A surface that mixes exposed nonpolar side chains with arginines and open loop backbone poses a chemical problem: a binder has to cover the greasy parts while leaving each polar group with either water or a partner. The target here, the bacterial endonuclease YncB of the thermonuclease family, presents such a surface to a three-helix minibinder.

Target sequence: MRIRALTSADLAAFNVPDGAFRVPSFAYRVVDGDTIKLMSGRSDALGRPMVAARLRFRSMAAPELRRSSWSDASLLALGVDPNRDCPGHRARETLVGFVRGRDLIVSHQNRYDPHGRLLCDICVLPTRDAGLEEAVSLERVMIARGVAQRFIHEPLPPLRPYETSPFPRL

Starting design: MTPSQLYIMLFHILSENPGLSDELRDRLEEMAQEAFDEIIRLFEEGDPNETPQERYAREDYLR

Predicted structure:
Amino acid sequence: MRIRALTSADLAAFNVPDGAFRVPSFAYRVVDGDTIKLMSGRSDALGRPMVAARLRFRSMAAPELRRSSWSDASLLALGVDPNRDCPGHRARETLVGFVRGRDLIVSHQNRYDPHGRLLCDICVLPTRDAGLEEAVSLERVMIARGVAQRFIHEPLPPLRPYETSPFPRL
Amino acid sequence: MTPSQLYIMLFHILSENPGLSDELRDRLEEMAQEAFDEIIRLFEEGDPNETPQERYAREDYLR
């Protein structure tokens, strides 16, 4: 099975393929523990980086970021641990740690939430040279880490959804 | 240089230079995430003089 990789041209055109696609590591940024933005590389009239797509994990939720007038650096300088005092911040940092510098595999069925985010199953490729079969479900690892909770009525993806597995039937 | 300008510059450096060493690419990726986080932090602060239209656009960007 071959999965198409997004190009800079796809991102600039806001072109999100149907089905499944690969996202290069430069092309996305983690927003919070359950939202990733695909970035277009373009800026709007106010100089703001334009978002090509907003991806929402289909089967899990993380706590919302707590709004604060203080940056993480300011909190740490005061002896406050932002990861202990803000569950949403901890979930975001956990997701950043899983994905930073790595390509993603995104799959979806063209469903959107009420805020216009694409409902996705998202995997990370664990190394730059990893094959598709090595992709790991971010939903599974975020839930296992205890920083996100599954939605009751949404089936979880397998831990390794693209692993080739010629099983005999049991 | 604003965080938005820095982020966009880093995006293009990374997209146009797939052959960077692993060490340099990792440092640039870290800088890009930090710049993006600062963009979000500034948007979360908001502007006390913003119009309702400006607030809607800001909240939509944060989603």
């Amino acid at each position: 099975m071959r999965i198409r990789a997004l190009t800079s041209a796809d991102l600039a055109a806001f072109n999100v393929p149907d089905g499944a696609f690969r996202v290069p590591s430069f092309a996305y940024r983690v927003v919070d523990g359950d939202t990733i933005k695909l970035m277009s590389g373009r800026s709007d009239a106010l100089g703001r980086p334009m978002v090509a797509a907003r991806l929402r994990f289909r089967s899990m939720a993380a706590p919302e970021l707590r709004r604060s007038s203080w940056s993480d650096a300011s909190l740490l300088a005061l002896g406050v641990d932002p990861n202990r005092d803000c569950p949403g911040h901890r979930a975001r940092e956990t997701l950043v740690g899983f994905v930073r510098g790595r390509d993603l595999i995104v799959s979806h069925q063209n469903r959107y939430d009420p805020h216009g985010r694409l409902l996705c199953d998202i995997c990370v490729l664990p190394t730059r040279d990893a094959g598709l079969e090595e992709a790991v479900s971010l939903e599974r690892v975020m839930i296992a880490r205890g920083v996100a909770q599954r939605f009751i009525h949404e089936p979880l993806p397998p831990l390794r959804p693209y692993e080739t597995s010629p099983f005999p039937r049991l | 240089m604003t965080p938005s300008q820095l982020y966009i510059m880093l995006f293009h450096i990374l997209s146009e230079n797939p052959g960077l060493s692993d060490e340099l690419r990792d440092r640039l990726e870290e800088m890009a995430q930090e710049a993006f986080d600062e963009i979000i932090r500034l948007f979360e602060e908001g502007d006390p003089n913003e119009t309702p239209q400006e607030r809607y656009a800001r909240e939509d960007y944060l989603r």

All structures and outcomes here are computed predictions, untested by experiment. Each design is made from the working design, the best so far, and compared with it.

## Design 1: S4W/D37E

Binder Ser4, in the first helix, rests on target Pro49. Binder Asp37, in the second, forms a salt bridge with the target's Arg92, close to its Glu93. The S4W/D37E variant's affinity is estimated to be close to that of the working design, and the edits are dropped.

Trp4 spreads across the target loop from Leu46 to Pro49, and Glu37 keeps the bridge. Touching more of the target does not necessarily help.

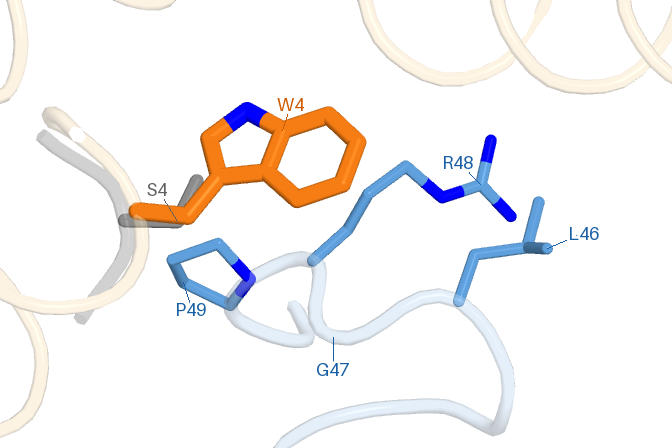
S4W beside target Leu46, Gly47, Arg48 and Pro49, with the old side chain gray, the new one orange and target residues blue. Only one of the repeated predictions is pictured each time, with dashes for its possible hydrogen bonds; some don't hold up in repeat predictions, and the text doesn't count them.

## Design 2: F11L/D22T

Binder Phe11 lies against the target's Phe26, Met39, Ser40 and Gly41, while binder Asp22 pairs with target Arg128. If the binder takes on F11L/D22T, its engagement with the target will likely be severely impaired.

No reliable bound structure emerges, and neither edit is kept. Losing the broad ring or the negative charge could each be responsible.

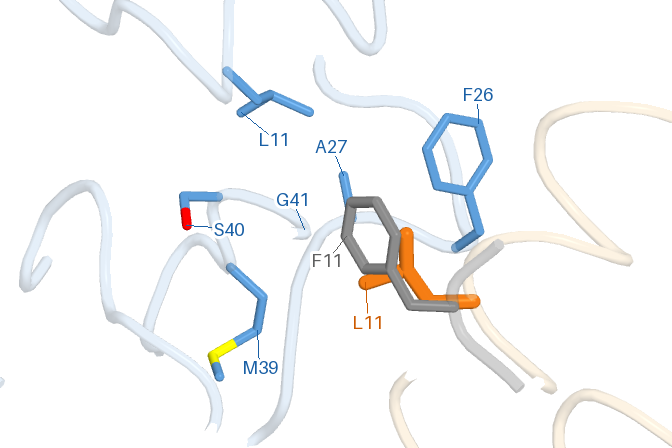
F11L among the target's Leu11, Phe26, Ala27, Met39, Ser40 and Gly41.

## Design 3: L14Y/Y61R

Binder Leu14 touches target Phe26. In the binder's third helix, Tyr61 leans on target Arg48 and Val51 and hydrogen-bonds with Lys37 and the Pro49 backbone. According to the prediction, L14Y/Y61R makes the binder far worse at holding the target.

The variant cannot be placed with confidence and is discarded. An arginine near target Lys37 and Arg48 may be repelled, though Tyr14 could also contribute.

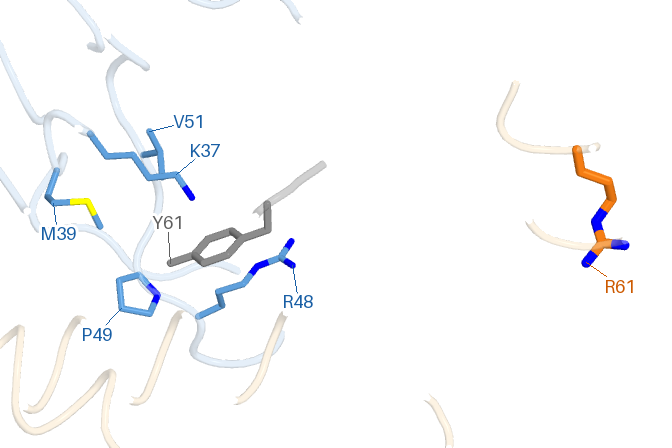
Y61R overlaid on the earlier pose, near target Lys37, Met39, Arg48, Pro49 and Val51.

## Design 4: F36M

Binder Phe36, in the second helix, covers the target's Arg29, Val31 and Met39. After F36M, the binder is expected to hold on more loosely than the working design does, so phenylalanine stays.

Met36 still reaches target Arg29 and Met39, but the binder shifts and its Tyr7 leaves those residues for Phe26 and Gly41. In this setting, the cost may lie in the rearrangement more than in methionine itself.

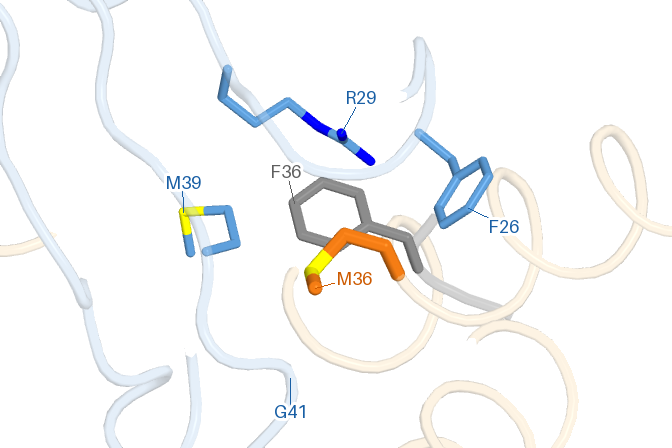
F36M with the old binder overlaid on the new pose, near target Phe26, Arg29, Met39 and Gly41.

## Design 5: E16D

Binder Glu16, in the first helix, has no lasting contact with the target. From the prediction, it would seem that E16D leaves affinity where it was.

Asp16 makes no lasting contact either, so a shorter side chain of the same charge probably goes unnoticed. The working design is unchanged.

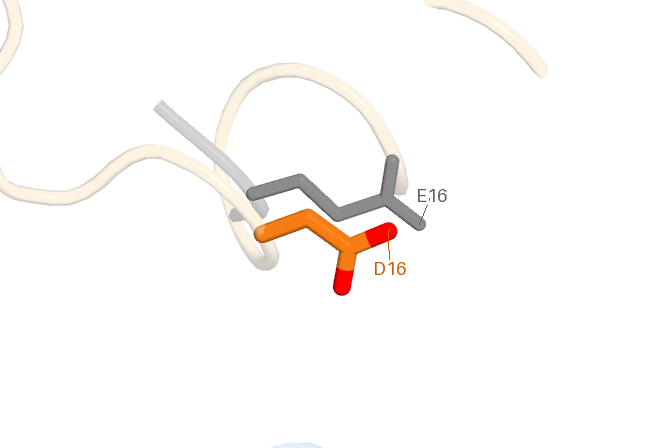
E16D, with no target residue near enough to draw.

## Design 6: F36R/L62M

Binder Phe36 sits on target Arg29, Val31 and Met39, whereas binder Leu62 only grazes target Val31 and Lys37. Carrying F36R/L62M, the binder is predicted to bind much less readily.

There is no trustworthy pose, and both edits are set aside. A positive charge beside target Arg29 is a plausible cause, but its effect cannot be separated from that of L62M.

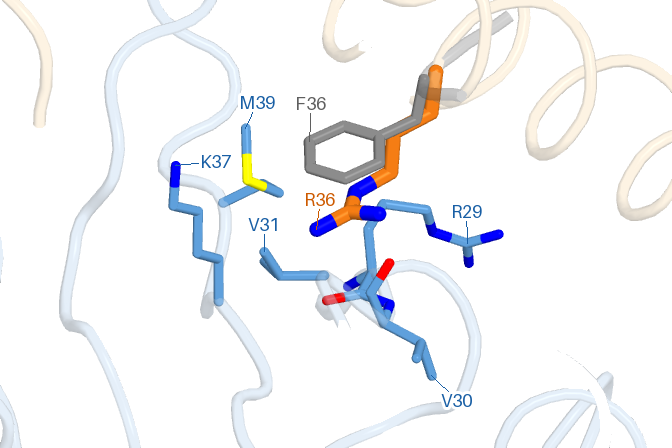
F36R overlaid on the earlier pose, near target Arg29, Val30, Val31, Lys37 and Met39.

## Design 7: E29A/R63H

Binder Glu29 forms a salt bridge with target Arg29 and hydrogen-bonds to target Ser25 and the Phe26 backbone. The binder's terminal Arg63 hydrogen-bonds to target His115. The E29A/R63H variant's affinity is estimated to be about that of the working design, which stays in place.

Both new residues merely brush the target. The binder shifts, its Tyr7 gaining a hydrogen bond to the target's Phe26 backbone and its Phe11 reaching target Ala27, which may offset the losses.

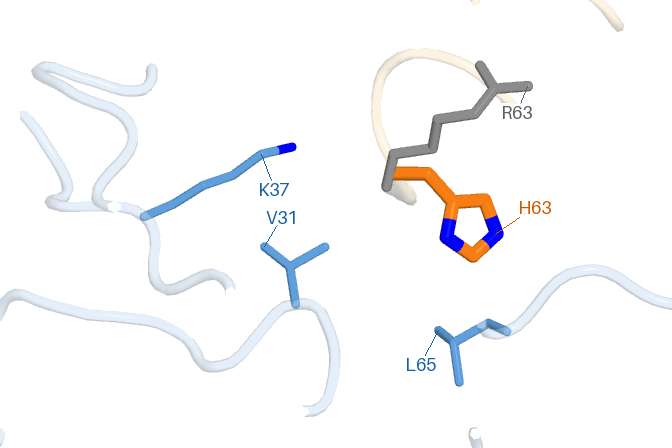
R63H with the old binder overlaid on the new pose, near target Val31, Lys37 and Leu65.

## Design 8: Q33N

Binder Gln33, in the second helix, hydrogen-bonds to the backbone of target Val30 and touches Val96. If the binder takes on Q33N, its engagement is predicted to be enhanced, and this becomes the working design.

Asn33 hydrogen-bonds to target Arg29 and lies against Arg100. The shorter amide may fit better among these arginines, even though binder Asp37 loses its bridge to target Arg92 and binder Phe36 leaves target Val31.

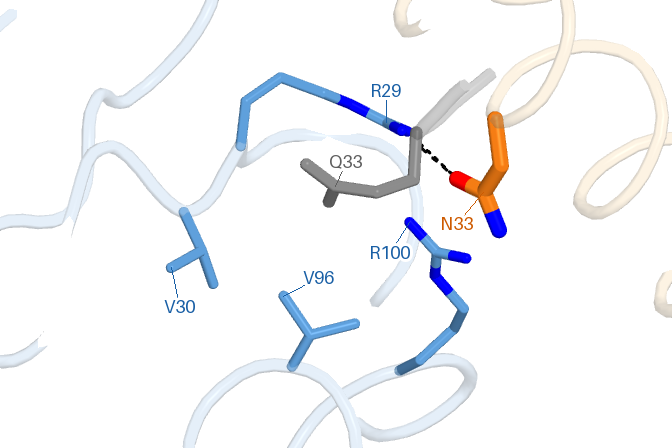
Q33N with target Arg29, Val30, Val96 and Arg100.

## Design 9: S15V

Binder Ser15, in the first helix, rests against target Phe26. According to the prediction, S15V makes the binder much worse at holding the target, so serine is retained.

Val15 keeps that contact and adds target Ser8, which does little to explain so large a loss. A beta-branched side chain may sit awkwardly in this stretch of helix.

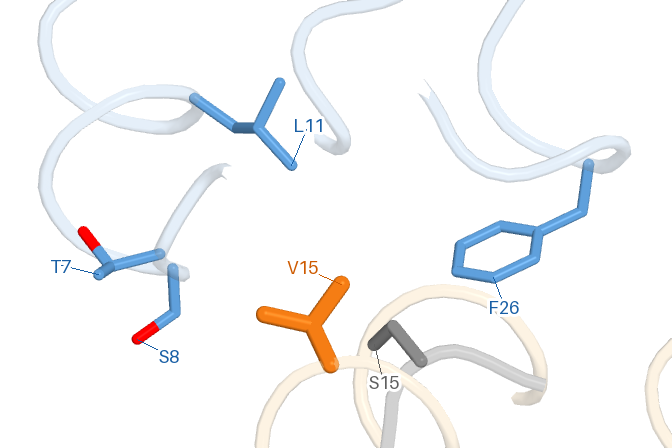
S15V with target Thr7, Ser8, Leu11 and Phe26.

## Design 10: L14Y

Binder Leu14, which touches target Phe26, is now edited alone. After L14Y, the modelled binder holds on more loosely than the working design does, and the edit is dropped.

Tyr14 reaches target Pro24 as well as Phe26, but binder Glu29 no longer nestles against target Ser25, and binder Arg63 loses its backbone hydrogen bond to target Lys37. Accommodating the larger ring may disturb the fit elsewhere.

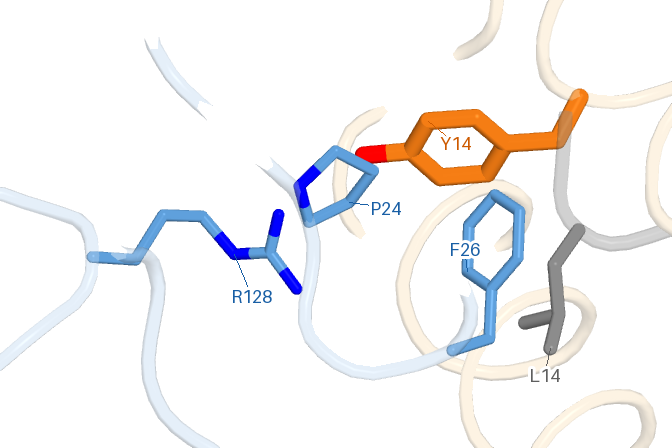
L14Y with target Pro24, Phe26 and Arg128.

## Design 11: E16D

With Asn33 in the binder, its Glu16 still has no regular partner on the target. It would seem that E16D again leaves computed affinity where it was.

Asp16 also stays clear of the target, which probably explains the indifference. The edit is not carried forward.

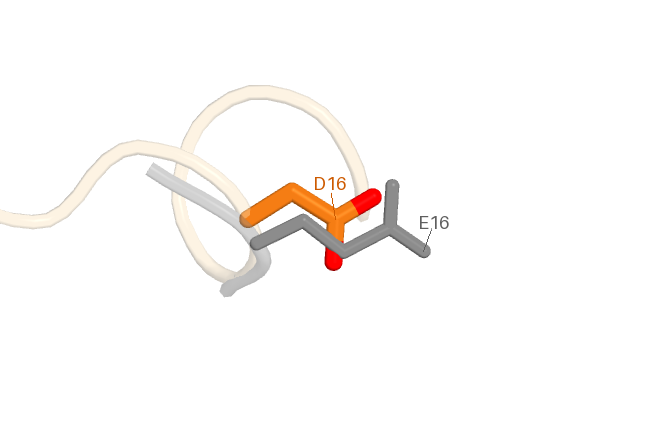
E16D on the binder, with no target residue within drawing range.

## Design 12: S15V/Y61W

Binder Ser15 touches target Phe26, and binder Tyr61 hydrogen-bonds with target Lys37 and the Pro49 backbone. With S15V/Y61W, the binder is predicted to bind less readily, and neither edit is kept.

Val15 again meets target Ser8 and Phe26. Trp61 preserves the hydrogen bonds and lies against target Arg48 and Pro49. The loss is milder than with S15V alone, suggesting that tryptophan recovers some of it.

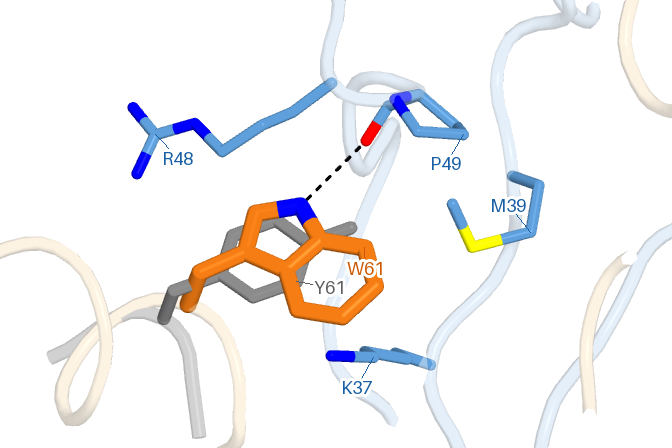
Y61W with target Lys37, Met39, Arg48 and Pro49.

## Design 13: A32Y

Binder Ala32, in the second helix, makes no consistent target contact. The A32Y variant's affinity is estimated to be lower than that of the working design, so alanine stays.

Tyr32 touches target Phe26 and hydrogen-bonds to its backbone. However, binder Ser4 and Ile8 both leave target Pro49 for other loop residues. The added bulk may unseat the first helix.

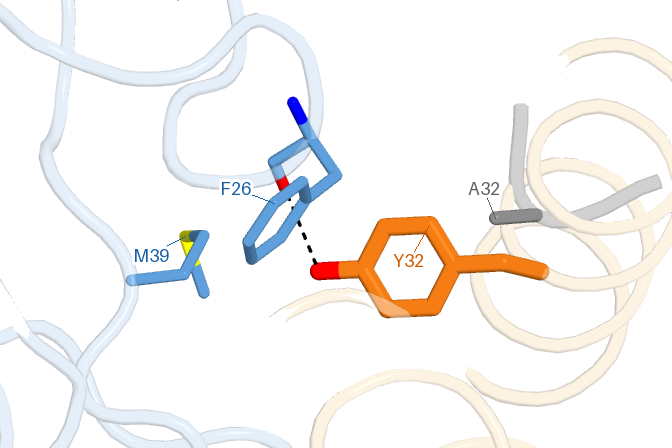
A32Y with target Phe26 and Met39.

## Design 14: F36M/F43A

Binder Phe36 now covers target Arg29 and Met39, and Phe43, further along the same helix, leans on target Arg48. If the binder takes on F36M/F43A, its engagement is expected to be enhanced. Both edits join Q33N in the working design.

Met36 touches target Arg29, Met39 and Pro49, while Ala43 hardly reaches Arg48. Binder Tyr7 gains a hydrogen bond to the target's Phe26 backbone. Removing both rings may let the helices settle better. F36M alone fares worse in the starting design, so its effect probably depends on Ala43, Asn33 or both.

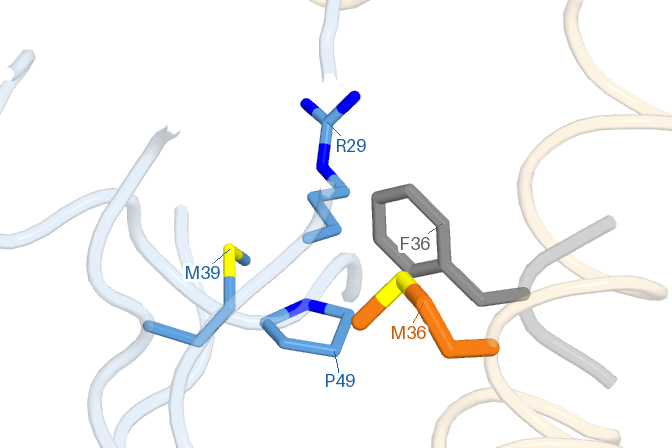
F36M with target Arg29, Met39 and Pro49.

## Design 15: S4Q/F11L

Binder Ser4 only skims the target loop, while binder Phe11 is surrounded by the target's Ser8, Leu11, Phe26, Ala27 and Met39 through Gly41. According to the prediction, S4Q/F11L makes the binder far worse at holding the target.

No dependable pose results, and the pair is discarded. Both designs containing F11L fare this way, which points toward the lost ring, although neither isolates it.

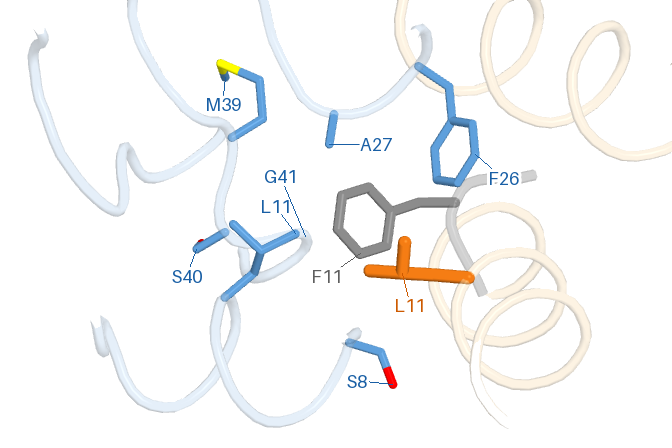
F11L among the target's Ser8, Leu11, Phe26, Ala27, Met39, Ser40 and Gly41.

## Design 16: A43L

Binder Ala43 makes only glancing contact with target Arg48. After A43L, the binder is predicted to hold on far more loosely than the working design does, so alanine remains.

The pose is too uncertain to supply an explanation. Leucine may obstruct the arrangement adopted with Met36, but size cannot be the whole story, since earlier designs accommodate phenylalanine here.

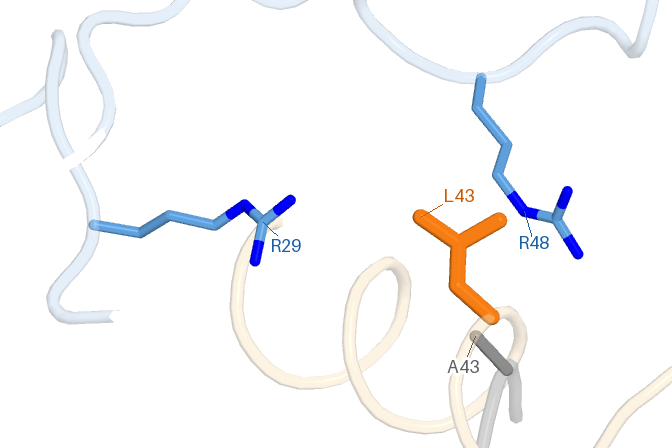
A43L overlaid on the earlier pose, near target Arg29 and Arg48.

## Design 17: E34D

Binder Glu34, in the second helix, is just within reach of target Arg100. It would seem that E34D leaves predicted affinity where it was, and the edit is not adopted.

Asp34 does form a salt bridge with that arginine. Such a pair may gain little more than it costs to pull water away from the charges.

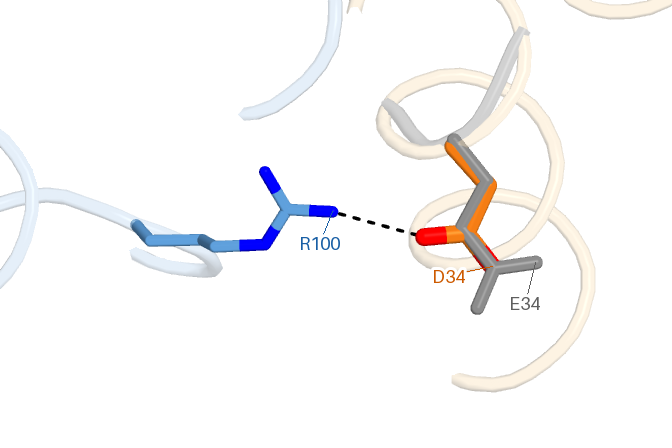
E34D beside target Arg100.

## Design 18: Y61I

Binder Tyr61 lies against target Arg29 and Arg48, bonds through its backbone to Arg29 and Lys37, and hydrogen-bonds to the target's Pro49 backbone. Carrying Y61I, the binder is computed to bind less readily, so tyrosine stays.

Ile61 keeps only the backbone bond to target Lys37. A salt bridge gained between binder Asp60 and target Arg54 apparently cannot make up for the lost ring and hydroxyl.

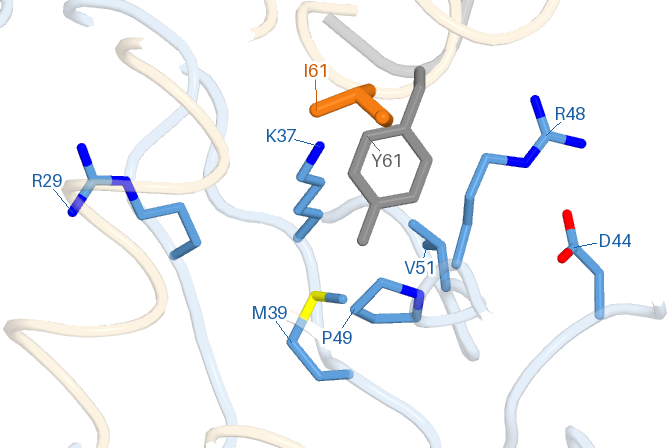
Y61I with target residues including Arg29, Lys37, Arg48 and Pro49.

## What the target wants

The best design overall carries Q33N/F36M/F43A and is predicted to bind far better than the start.

Final design: MTPSQLYIMLFHILSENPGLSDELRDRLEEMANEAMDEIIRLAEEGDPNETPQERYAREDYLR

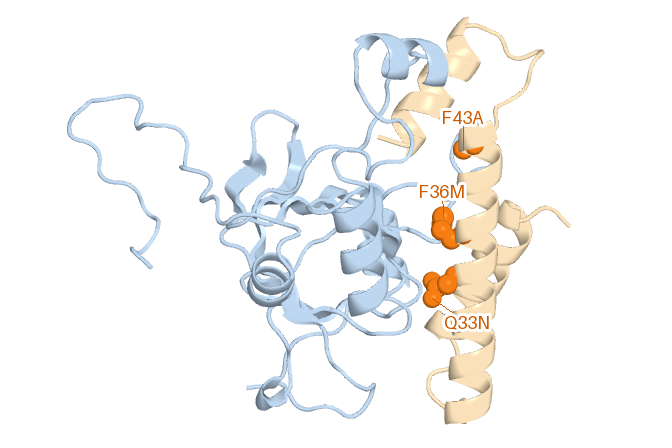
The whole final complex, with the target pale blue, the binder pale orange and side chains that differ from the start as orange spheres.

The predictions favor a binder that covers the target's Phe26, Met39 and Pro49. In the first helix, aromatic Phe11 appears central, supported by Tyr7 and Ile8, with leucine preferred over tyrosine at 14 and serine over valine at 15. In the third, position 61 appears to want an aromatic side chain that can also donate a hydrogen bond.

In the binder's second helix, they favor a small residue at 32, the short amide of Asn33, and flexible Met36 combined with Ala43. Binder Asp22, Asp26 and Glu29 pair with target Arg128, and binder Asp37 with target Arg100, though a further bridge from position 34 brings no clear predicted gain.

The predictions argue against tyrosine at binder position 32, leucine at 43 and isoleucine at 61. Less certainly, because the evidence comes from paired edits, they also disfavor leucine at 11 and arginine at 36 or 61. Above all, they favor side chains that suit the seating of the whole binder over those that simply add contacts.